# Fitting a nanobody to a mixed helix and loop surface on SixA

The chemical problem at this site is that oily and charged groups share one surface. Leucine, isoleucine and aromatic side chains lie among glutamates and lysines, so a binder has to cover nonpolar area without cutting polar groups off from water or a partner. The target is the phosphohistidine phosphatase SixA from Flavobacteriaceae, and the binder is a 116-residue nanobody. Every structure and every verdict on binding here comes from computation, and none from experiment.

Target sequence: MKTNKTIQFFRHAKSSWKHNLPDHDRPLKQRGINDIKLMSNYLKTNFLIPDLILSSTANRAKTTAQLFIGNLQLTEVSFCLKKELYDFSGESVLNQIKNCDNSVNVLAIFGHNFAITELSNILGDKYIENVTTSGFVQIEFEQNCWQKVKNGKTQKIVFPKLLK

Starting nanobody: EVQLVESGGGQVETGGSLRLSCQASGSIKGIRTMAWFRQRPGKEREFVATIRSDGGFTTYGSSVKGRFTISRDNAKSTVYLQMNSLKPEDTAVYYCYALIGIEFSWGQGTQVTVSS

The two are predicted to dock like this:
């Protein structure tokens, strides 16, 4: 009954450059919004409810998280924006994972590539060439402490293109 | 820890080309991911390009896609960034990055300045 740790990685949905905005503020494209709905419909049938949802502060990640939260009926789950998740390399994201409170057993993170792809490969046991926009990866660990998570078992890899 | 040293930066006119190199202190054959990041004046460090150990998978930031090409030469322990059609907005310090196991390594950076 021990307290396996599970991470749920979400890469933000497809975003637009058409609005002449800073990268941090770019909004989603309609295709991105459609992909979130497709992913949500697929995930809702067997979705492990997270104890905590963290998102990058970037508009595209935050909006992706908000849409998934609504579609998966997660509005009662704690949701926090973290500047440290606006990270493309994975270093800051990994620090956030390792510093997560151990009372959290299922942690969802909305972030960016290549952080999401690299961490999925570092932490899980299945090779992933690229986590696409709106992609989802779930990895379970045998460790009961976030600071020690390693050698996890990749339970789910779901991309919008696999559902079309 | 692998040491990374960037070179090839310099000053170039708009529309010009530069090729950056990142020399690693040891073999990069086992290094899963090598990448380039850049920091433009007054901005945070941003992603430019990444390449996997087999050389087959590459990805680019949207602002450089189609203009920049990343490649690696494992025999020379070197990663390259070919930068074409340079714009003033490409002016930045360019950093080489490597992911080795669970450790993240950064180079000291090389300056690229693109004049109007």
């Amino acid at each position: 009954m021990k307290t396996n740790k599970t991470i749920q990685f979400f890469r933000h949905a497809k975003s637009s450059w058409k609005h002449n905005l800073p990268d941090h503020d770019r909004p989603l494209k309609q295709r991105g919004i459609n992909d979130i709905k497709l992913m949500s419909n697929y995930l809702k049938t067997n979705f492990l409810i997270p104890d905590l949802i963290l998102s990058s502060t970037a508009n595209r990640a935050k909006t992706t998280a908000q849409l998934f939260i609504g579609n998966l009926q997660l509005t009662e789950v704690s949701f926090c924006l973290k500047k440290e998740l606006y990270d493309f390399s994975g270093e800051s994201v990994l620090n956030q994972i390792k510093n997560c409170d151990n009372s959290v057993n299922v942690l969802a993170i909305f972030g960016h590539n290549f952080a999401i792809t690299e961490l999925s490969n570092i932490l899980g046991d299945k090779y992933i060439e690229n986590v696409t926009t709106s992609g989802f990866v779930q990895i379970e660990f045998e460790q009961n402490c976030w600071q020690k998570v390693k050698n996890g078992k990749t339970q789910k890899i779901v991309f919008p293109k696999l559902l079309k | 820890e692998v040491q990374l040293v960037e070179s090839g930066g310099g000053q170039v006119e708009t529309g010009g080309s530069l090729r950056l190199s990142c020399q690693a202190s040891g073999s990069i054959k086992g290094i899963r991911t090598m990448a380039w990041f850049r920091q433009r004046p007054g901005k945070e460090r941003e992603f430019v390009a990444t390449i996997r150990s087999d050389g087959g998978f590459t990805t680019y930031g949207s602002s450089v896609k189609g203009r920049f090409t990343i490649s690696r030469d494992n025999a020379k322990s070197t990663v390259y960034l070919q930068m074409n059609s340079l714009k003033p907005e490409d002016t930045a310090v360019y950093y080489c990055y490597a992911l080795i196991g669970i450790e993240f390594s950064w180079g000291q950076g090389t300056q690229v300045t693109v004049s109007s």

Residues are numbered sequentially along each chain, not by an antibody scheme. Each mutant is compared with the baseline, meaning the best design so far. The starting nanobody has no reliably predicted binding pose.

## CDR3 and CDR2 at the target surface

I102L, in CDR3, is predicted to be helpful. With Ile102 there is no dependable complex to inspect, whereas the binder's Leu102 settles against the target's Leu94 and Ile122. The two side chains are isomers, so the likely difference is shape: leucine branches farther from the backbone and may fit these nonpolar helix residues more easily. This mutant becomes the baseline.

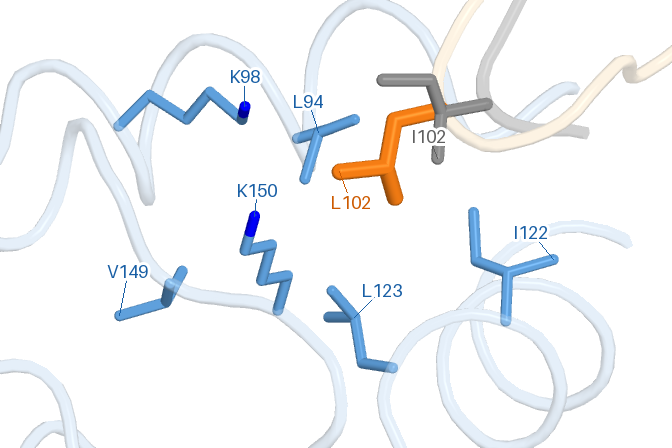
I102L near the target's Leu94, Ile122 and Leu123, with the old side chain in gray, the new one in orange and target residues in blue. In every panel, a dashed line is a polar contact in that particular model; the discussion ignores those that don't recur across predictions.

R52L, in CDR2, is expected to give a weaker binder. The binder's Arg52 lies against the target's Tyr127 and hydrogen bonds to it, and with leucine the model no longer places the nanobody with confidence. Leucine offers a nonpolar surface but lacks arginine's reach and hydrogen bond donors, which this position probably needs. Arg52 stays.

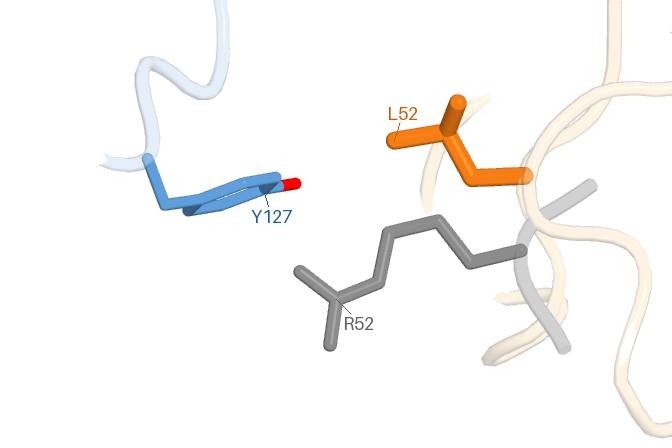
R52L beside the target's Tyr127.

The CDR3 mutant L99V is superior by the score. Both the old leucine and the new valine rest on the target's Ile122, while the binder's Tyr97 gains a contact with the target's Ser89. One reading is that the shorter side chain preserves the nonpolar contact and lets the neighboring part of CDR3 sit closer. Val99 is carried forward.

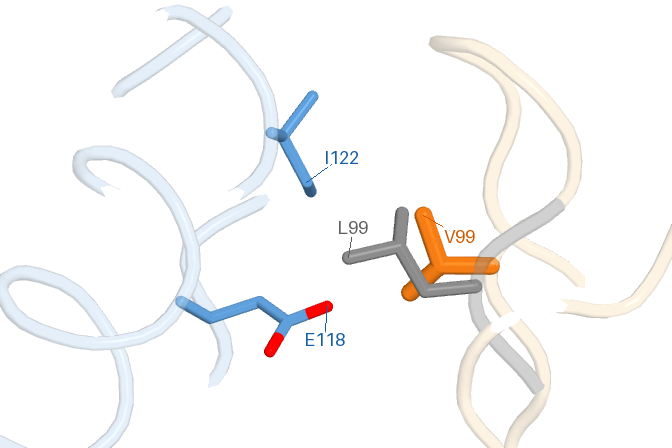
L99V with the target's Glu118 and Ile122.

T50V+V99Y is predicted to be harmful. In CDR2, valine meets the target's Phe114 just as threonine does, and in CDR3, Tyr99 still meets the target's Ile122. The packing around Ile122 changes, however, as the binder's Leu102 loses touch with it and Phe104 picks it up. A bulky ring at 99 may be rearranging the loop, but the two mutations come together and neither can be blamed alone. Both are dropped.

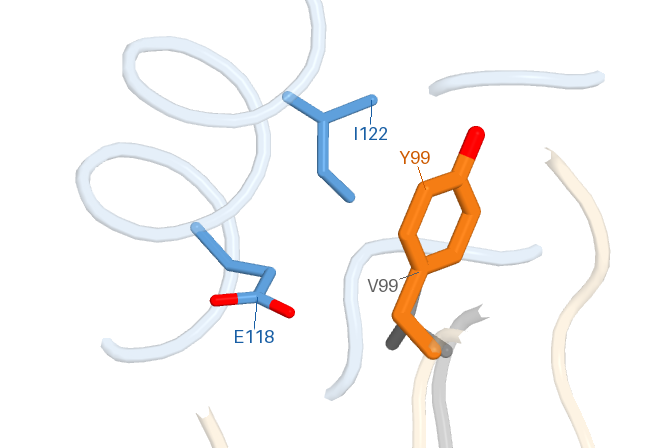
V99Y with the target's Glu118 and Ile122.

## The aromatic positions and their neighbors

With F104Q, the nanobody is expected to be a much weaker binder. The CDR3 residue Phe104 lies across the target's Gly90, Glu91 and Leu94, where a loop runs into a helix, and the glutamine mutant has no trustworthy pose. A flat nonpolar ring can cover both backbone and side chain carbons, and a flexible polar amide is presumably a poor substitute. The baseline keeps Phe104.

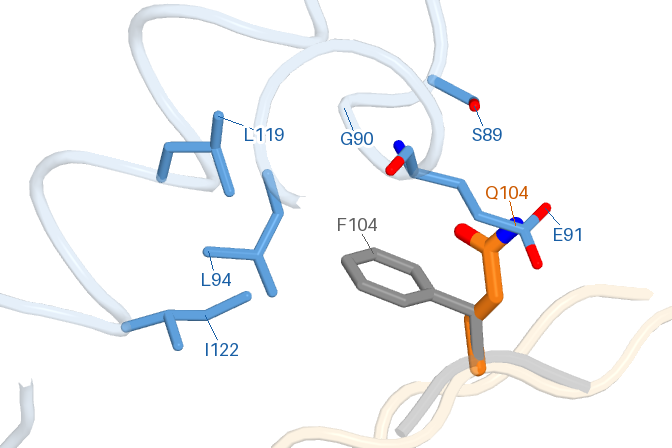
F104Q laid onto the baseline's pose, near the target's Gly90, Glu91 and Leu94.

F57H comes out superior by the score. In CDR2, Phe57 packs against the target's Tyr127, while His57 only grazes it. Less contact does not explain a better result, though a smaller, more polar ring might suit a partly exposed position. His57 joins the baseline.

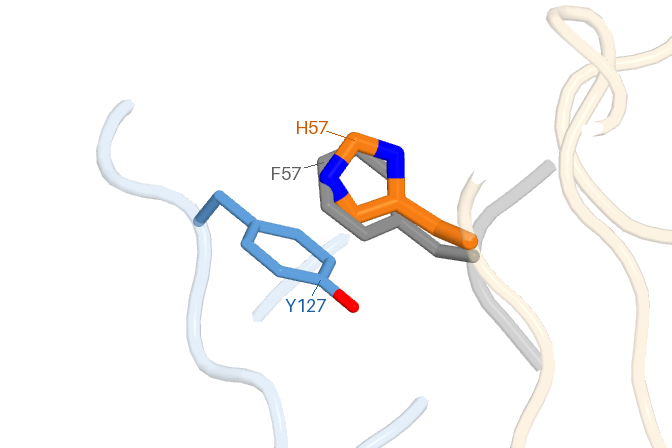
F57H next to the target's Tyr127.

I100K is predicted to be harmless, with no clear gain either. Neither isoleucine nor lysine at this CDR3 position holds a lasting contact with the target, which fits the indifference to such a large change in chemistry. The baseline retains Ile100.

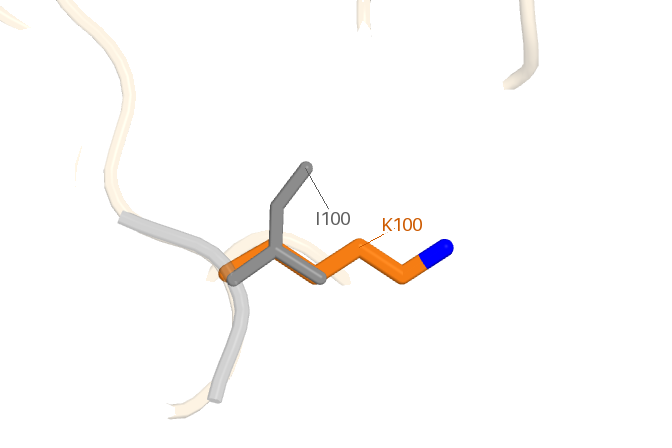
I100K, with no target residue close enough to be drawn.

F104Y is far inferior by the score. The binder's Tyr104 still lies on the target's Gly90 and Glu91, but the contact with Leu94 disappears. Tyrosine adds only a hydroxyl, so being aromatic is evidently not enough. The likely trouble is that the ring's tip needs to be nonpolar, or has no spare room, and the mutation is discarded.

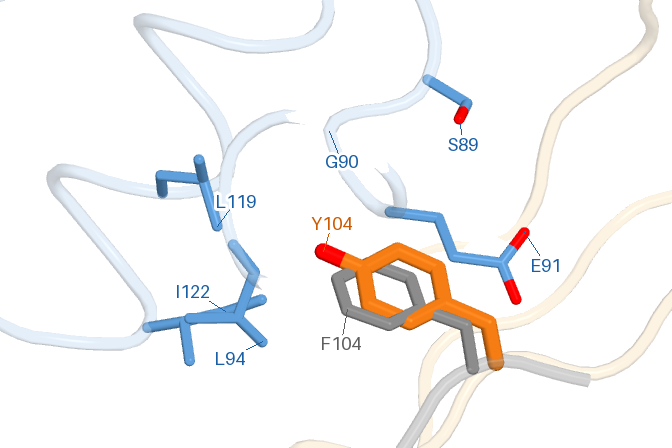
F104Y among the target's Gly90, Glu91, Leu94 and Ile122.

Y97W is expected to bind about as well as the baseline. The CDR3 residue Tyr97 hydrogen bonds to the backbone of the target's Ser89 and packs against Ser89 and Phe114. Tryptophan gives up the Ser89 interactions, keeps Phe114 and reaches Glu118. The new contact may offset the loss, or the hydrogen bond may simply contribute little. With nothing gained, Tyr97 remains.

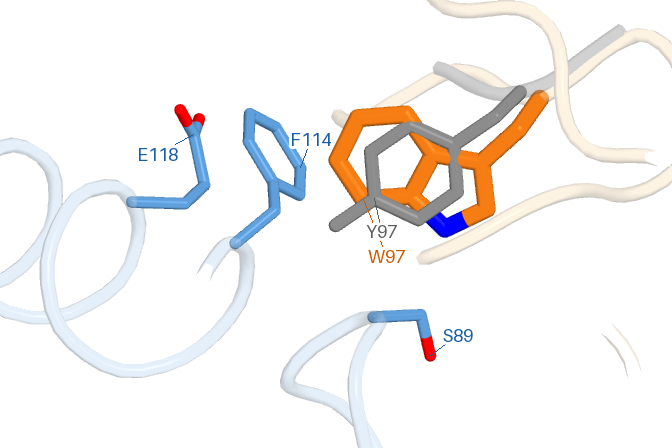
Y97W with the target's Ser89, Phe114 and Glu118.

F104H is predicted to be very harmful. The phenylalanine's contacts with the target's Gly90, Glu91 and Leu94 give way to a complex that cannot be modelled with confidence. Histidine is flat but smaller and polar, so this agrees with the glutamine and tyrosine results in suggesting a need for an all-carbon ring. It is not adopted.

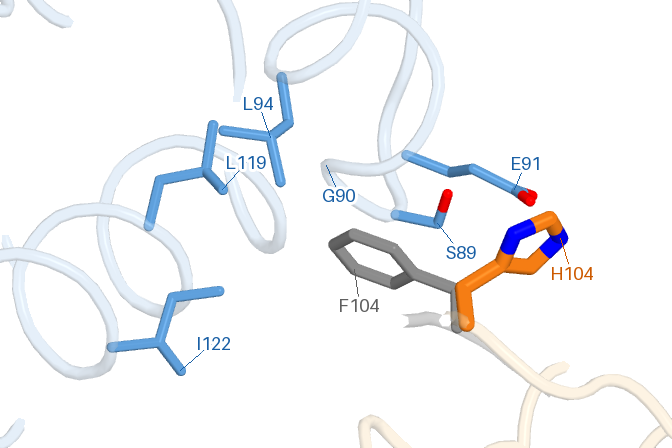
F104H superimposed on the baseline's pose, near the target's Gly90, Glu91 and Leu94.

## The loops around the contact patch

G55Q+G101D is expected to make a stronger binder. Position 55 in CDR2 has no persistent target contact before or after, and in CDR3, Asp101 loses the faint touch that glycine has with the target's Ile122. The gains are elsewhere. The binder's Arg32 hydrogen bonds to the backbone of the target's Asn121, Arg52 packs on that same asparagine, and Leu102 reaches the target's Leu123. Replacing glycines restricts backbone freedom and may favor loop shapes that fit, although the credit cannot be divided. Both mutations enter the baseline.

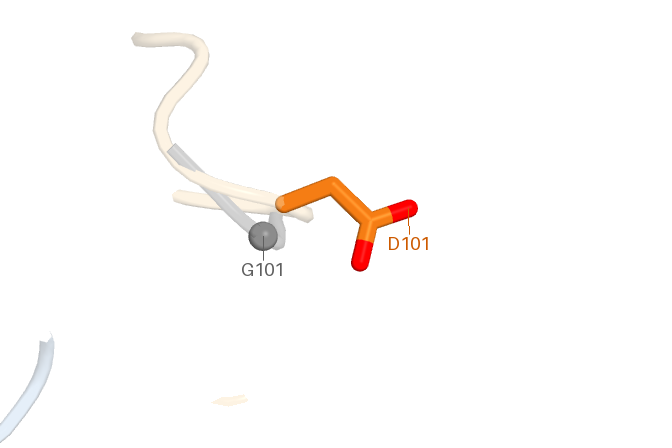
G101D, which has no target residue near enough to show.

Y97Q+F104I is predicted to be strongly harmful. It removes two CDR3 rings, Tyr97 from the target's Ser89 and Phe114, and Phe104 from Gly90, Glu91 and Leu94, and no credible pose remains. Isoleucine is nonpolar but lacks phenylalanine's broad face. Given the other results at 104, that mutation could be enough to explain the loss, but Gln97 may contribute too. Neither is kept.

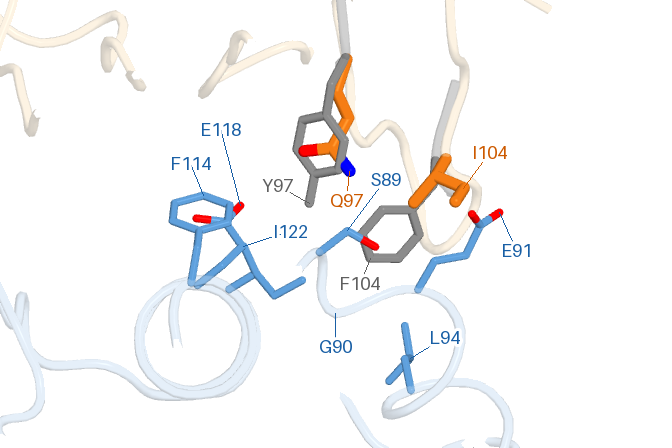
Y97Q+F104I laid onto the baseline's pose, with the target's Ser89, Gly90, Glu91, Leu94 and Phe114.

F104H, now made on the baseline carrying Gln55 and Asp101, is again far inferior by the score. Phe104 covers the target's Gly90, Glu91 and Leu94 as before, and histidine again leaves the binding pose uncertain. The contacts gained elsewhere apparently cannot make up for this ring, so phenylalanine stays.

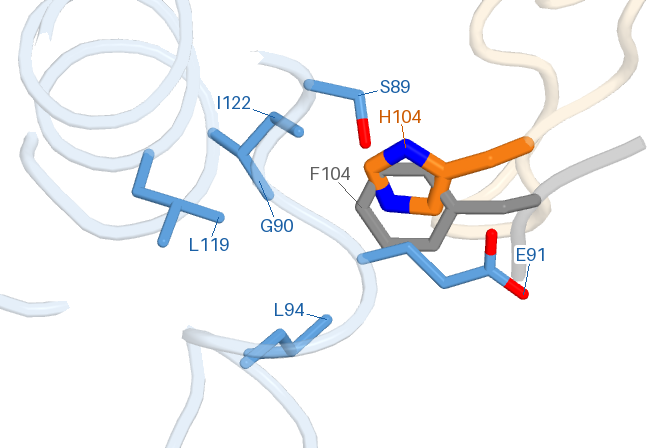
F104H with the target's Gly90, Glu91, Leu94 and Ile122.

The charge reversal R32E, in CDR1, is predicted to be helpful. Arg32 hydrogen bonds to the backbone of the target's Asn121 and packs on Ile122, while Glu32 merely brushes Ile122. The binder's Phe104 gains a contact with Ile122, but Arg52 loses a salt bridge to the target's Glu118. These changes do not readily explain the improvement, though they do suggest that the arginine's hydrogen bond is dispensable. Glu32 goes into the baseline.

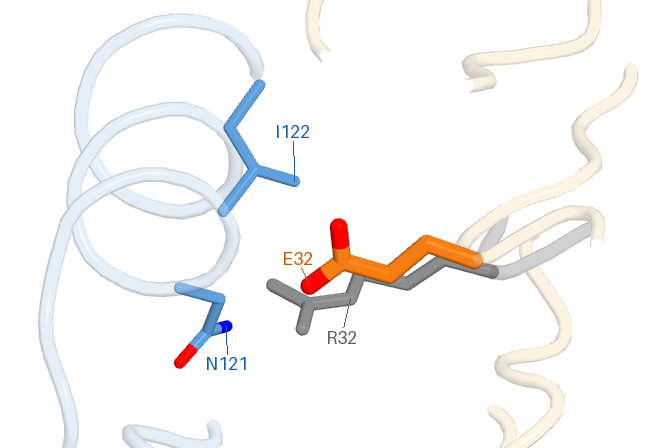
R32E beside the target's Asn121 and Ile122.

G30S+G56N+I100K, with one mutation in each CDR, is expected to be a stronger binder. None of these positions makes a stable target contact in either form. Elsewhere, the binder's Arg52 recovers its salt bridge to the target's Glu118, Tyr97 packs on Ser89, and Val99 packs on Ile122. In exchange, the binder's Phe37 leaves the target's Phe88 and Phe104 leaves Ile122. The effect looks indirect, perhaps through loop shape. I100K alone is neutral on an earlier baseline, which hints at the glycine replacements without isolating them. All three are carried forward.

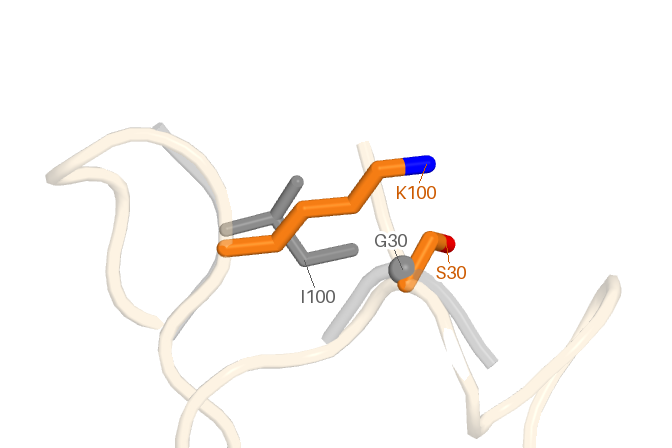
G30S and I100K, with no target residue within drawing distance.

Y97M is predicted to be harmless but no improvement. Methionine loses tyrosine's hydrogen bond and packing at the target's Ser89 and makes only a glancing contact with Phe114, while the binder's Phe104 regains the target's Ile122. Together with the tryptophan result, this suggests that position 97 accepts different large, mostly nonpolar side chains and does not depend on the hydrogen bond. The baseline keeps Tyr97.

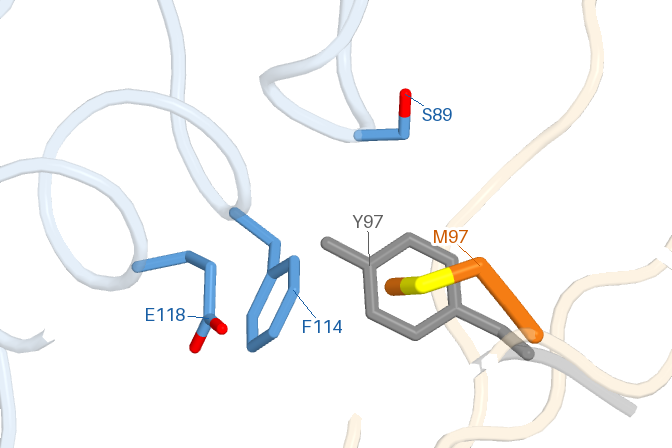
Y97M near the target's Ser89, Phe114 and Glu118.

## The whole interface

The best design overall carries G30S+R32E+G55Q+G56N+F57H+L99V+I100K+G101D+I102L. It is far superior to the start by the score, and its interface is predicted with confidence.

Final nanobody: EVQLVESGGGQVETGGSLRLSCQASGSIKSIETMAWFRQRPGKEREFVATIRSDQNHTTYGSSVKGRFTISRDNAKSTVYLQMNSLKPEDTAVYYCYAVKDLEFSWGQGTQVTVSS

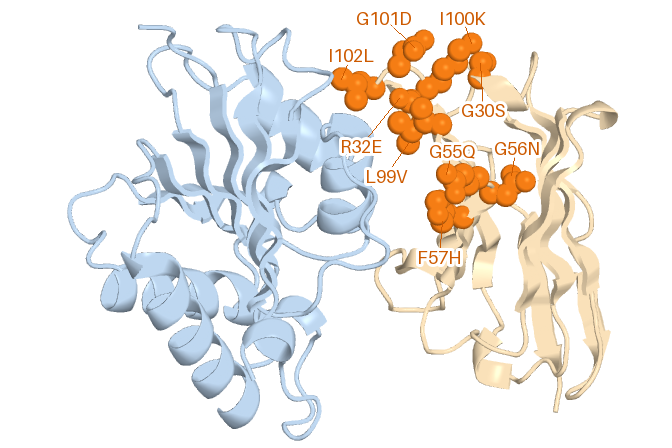
The final complex, with the target in pale blue, the binder in pale orange and side chains that differ from the start as orange spheres.

The predictions favor a nonpolar CDR3 face against the target's helices. The clearest preference is for phenylalanine at binder position 104, over the target's Gly90, Glu91 and Leu94. Leucine is favored at 102, where it ends up on the target's Ile122, Leu123 and Lys150, and a compact valine at 99, also on Ile122. Position 97, by the target's Ser89 and Phe114, tolerates tyrosine, tryptophan or methionine.

In CDR2, the predictions favor arginine at 52, which pairs with the target's Glu118 and packs on Asn121 and Tyr127, and histidine over phenylalanine at 57, against Tyr127. Other binder residues contribute contacts without having been tested individually. Thr33 hydrogen bonds to the target's Glu118, while Phe37, Phe47 and Thr50 meet its Phe114. Glu44 lies on the target's Tyr86 and Phe88, and Trp106 packs on Ser89 and hydrogen bonds to Glu91.

Away from these contacts, the computed results favor glutamate over arginine at 32 and, in combination, polar residues in place of several loop glycines. They argue against leucine at 52, against pairing a bulky tyrosine at 99 with valine at 50, and most strongly against any polar substitute for Phe104, even one that adds only a hydroxyl.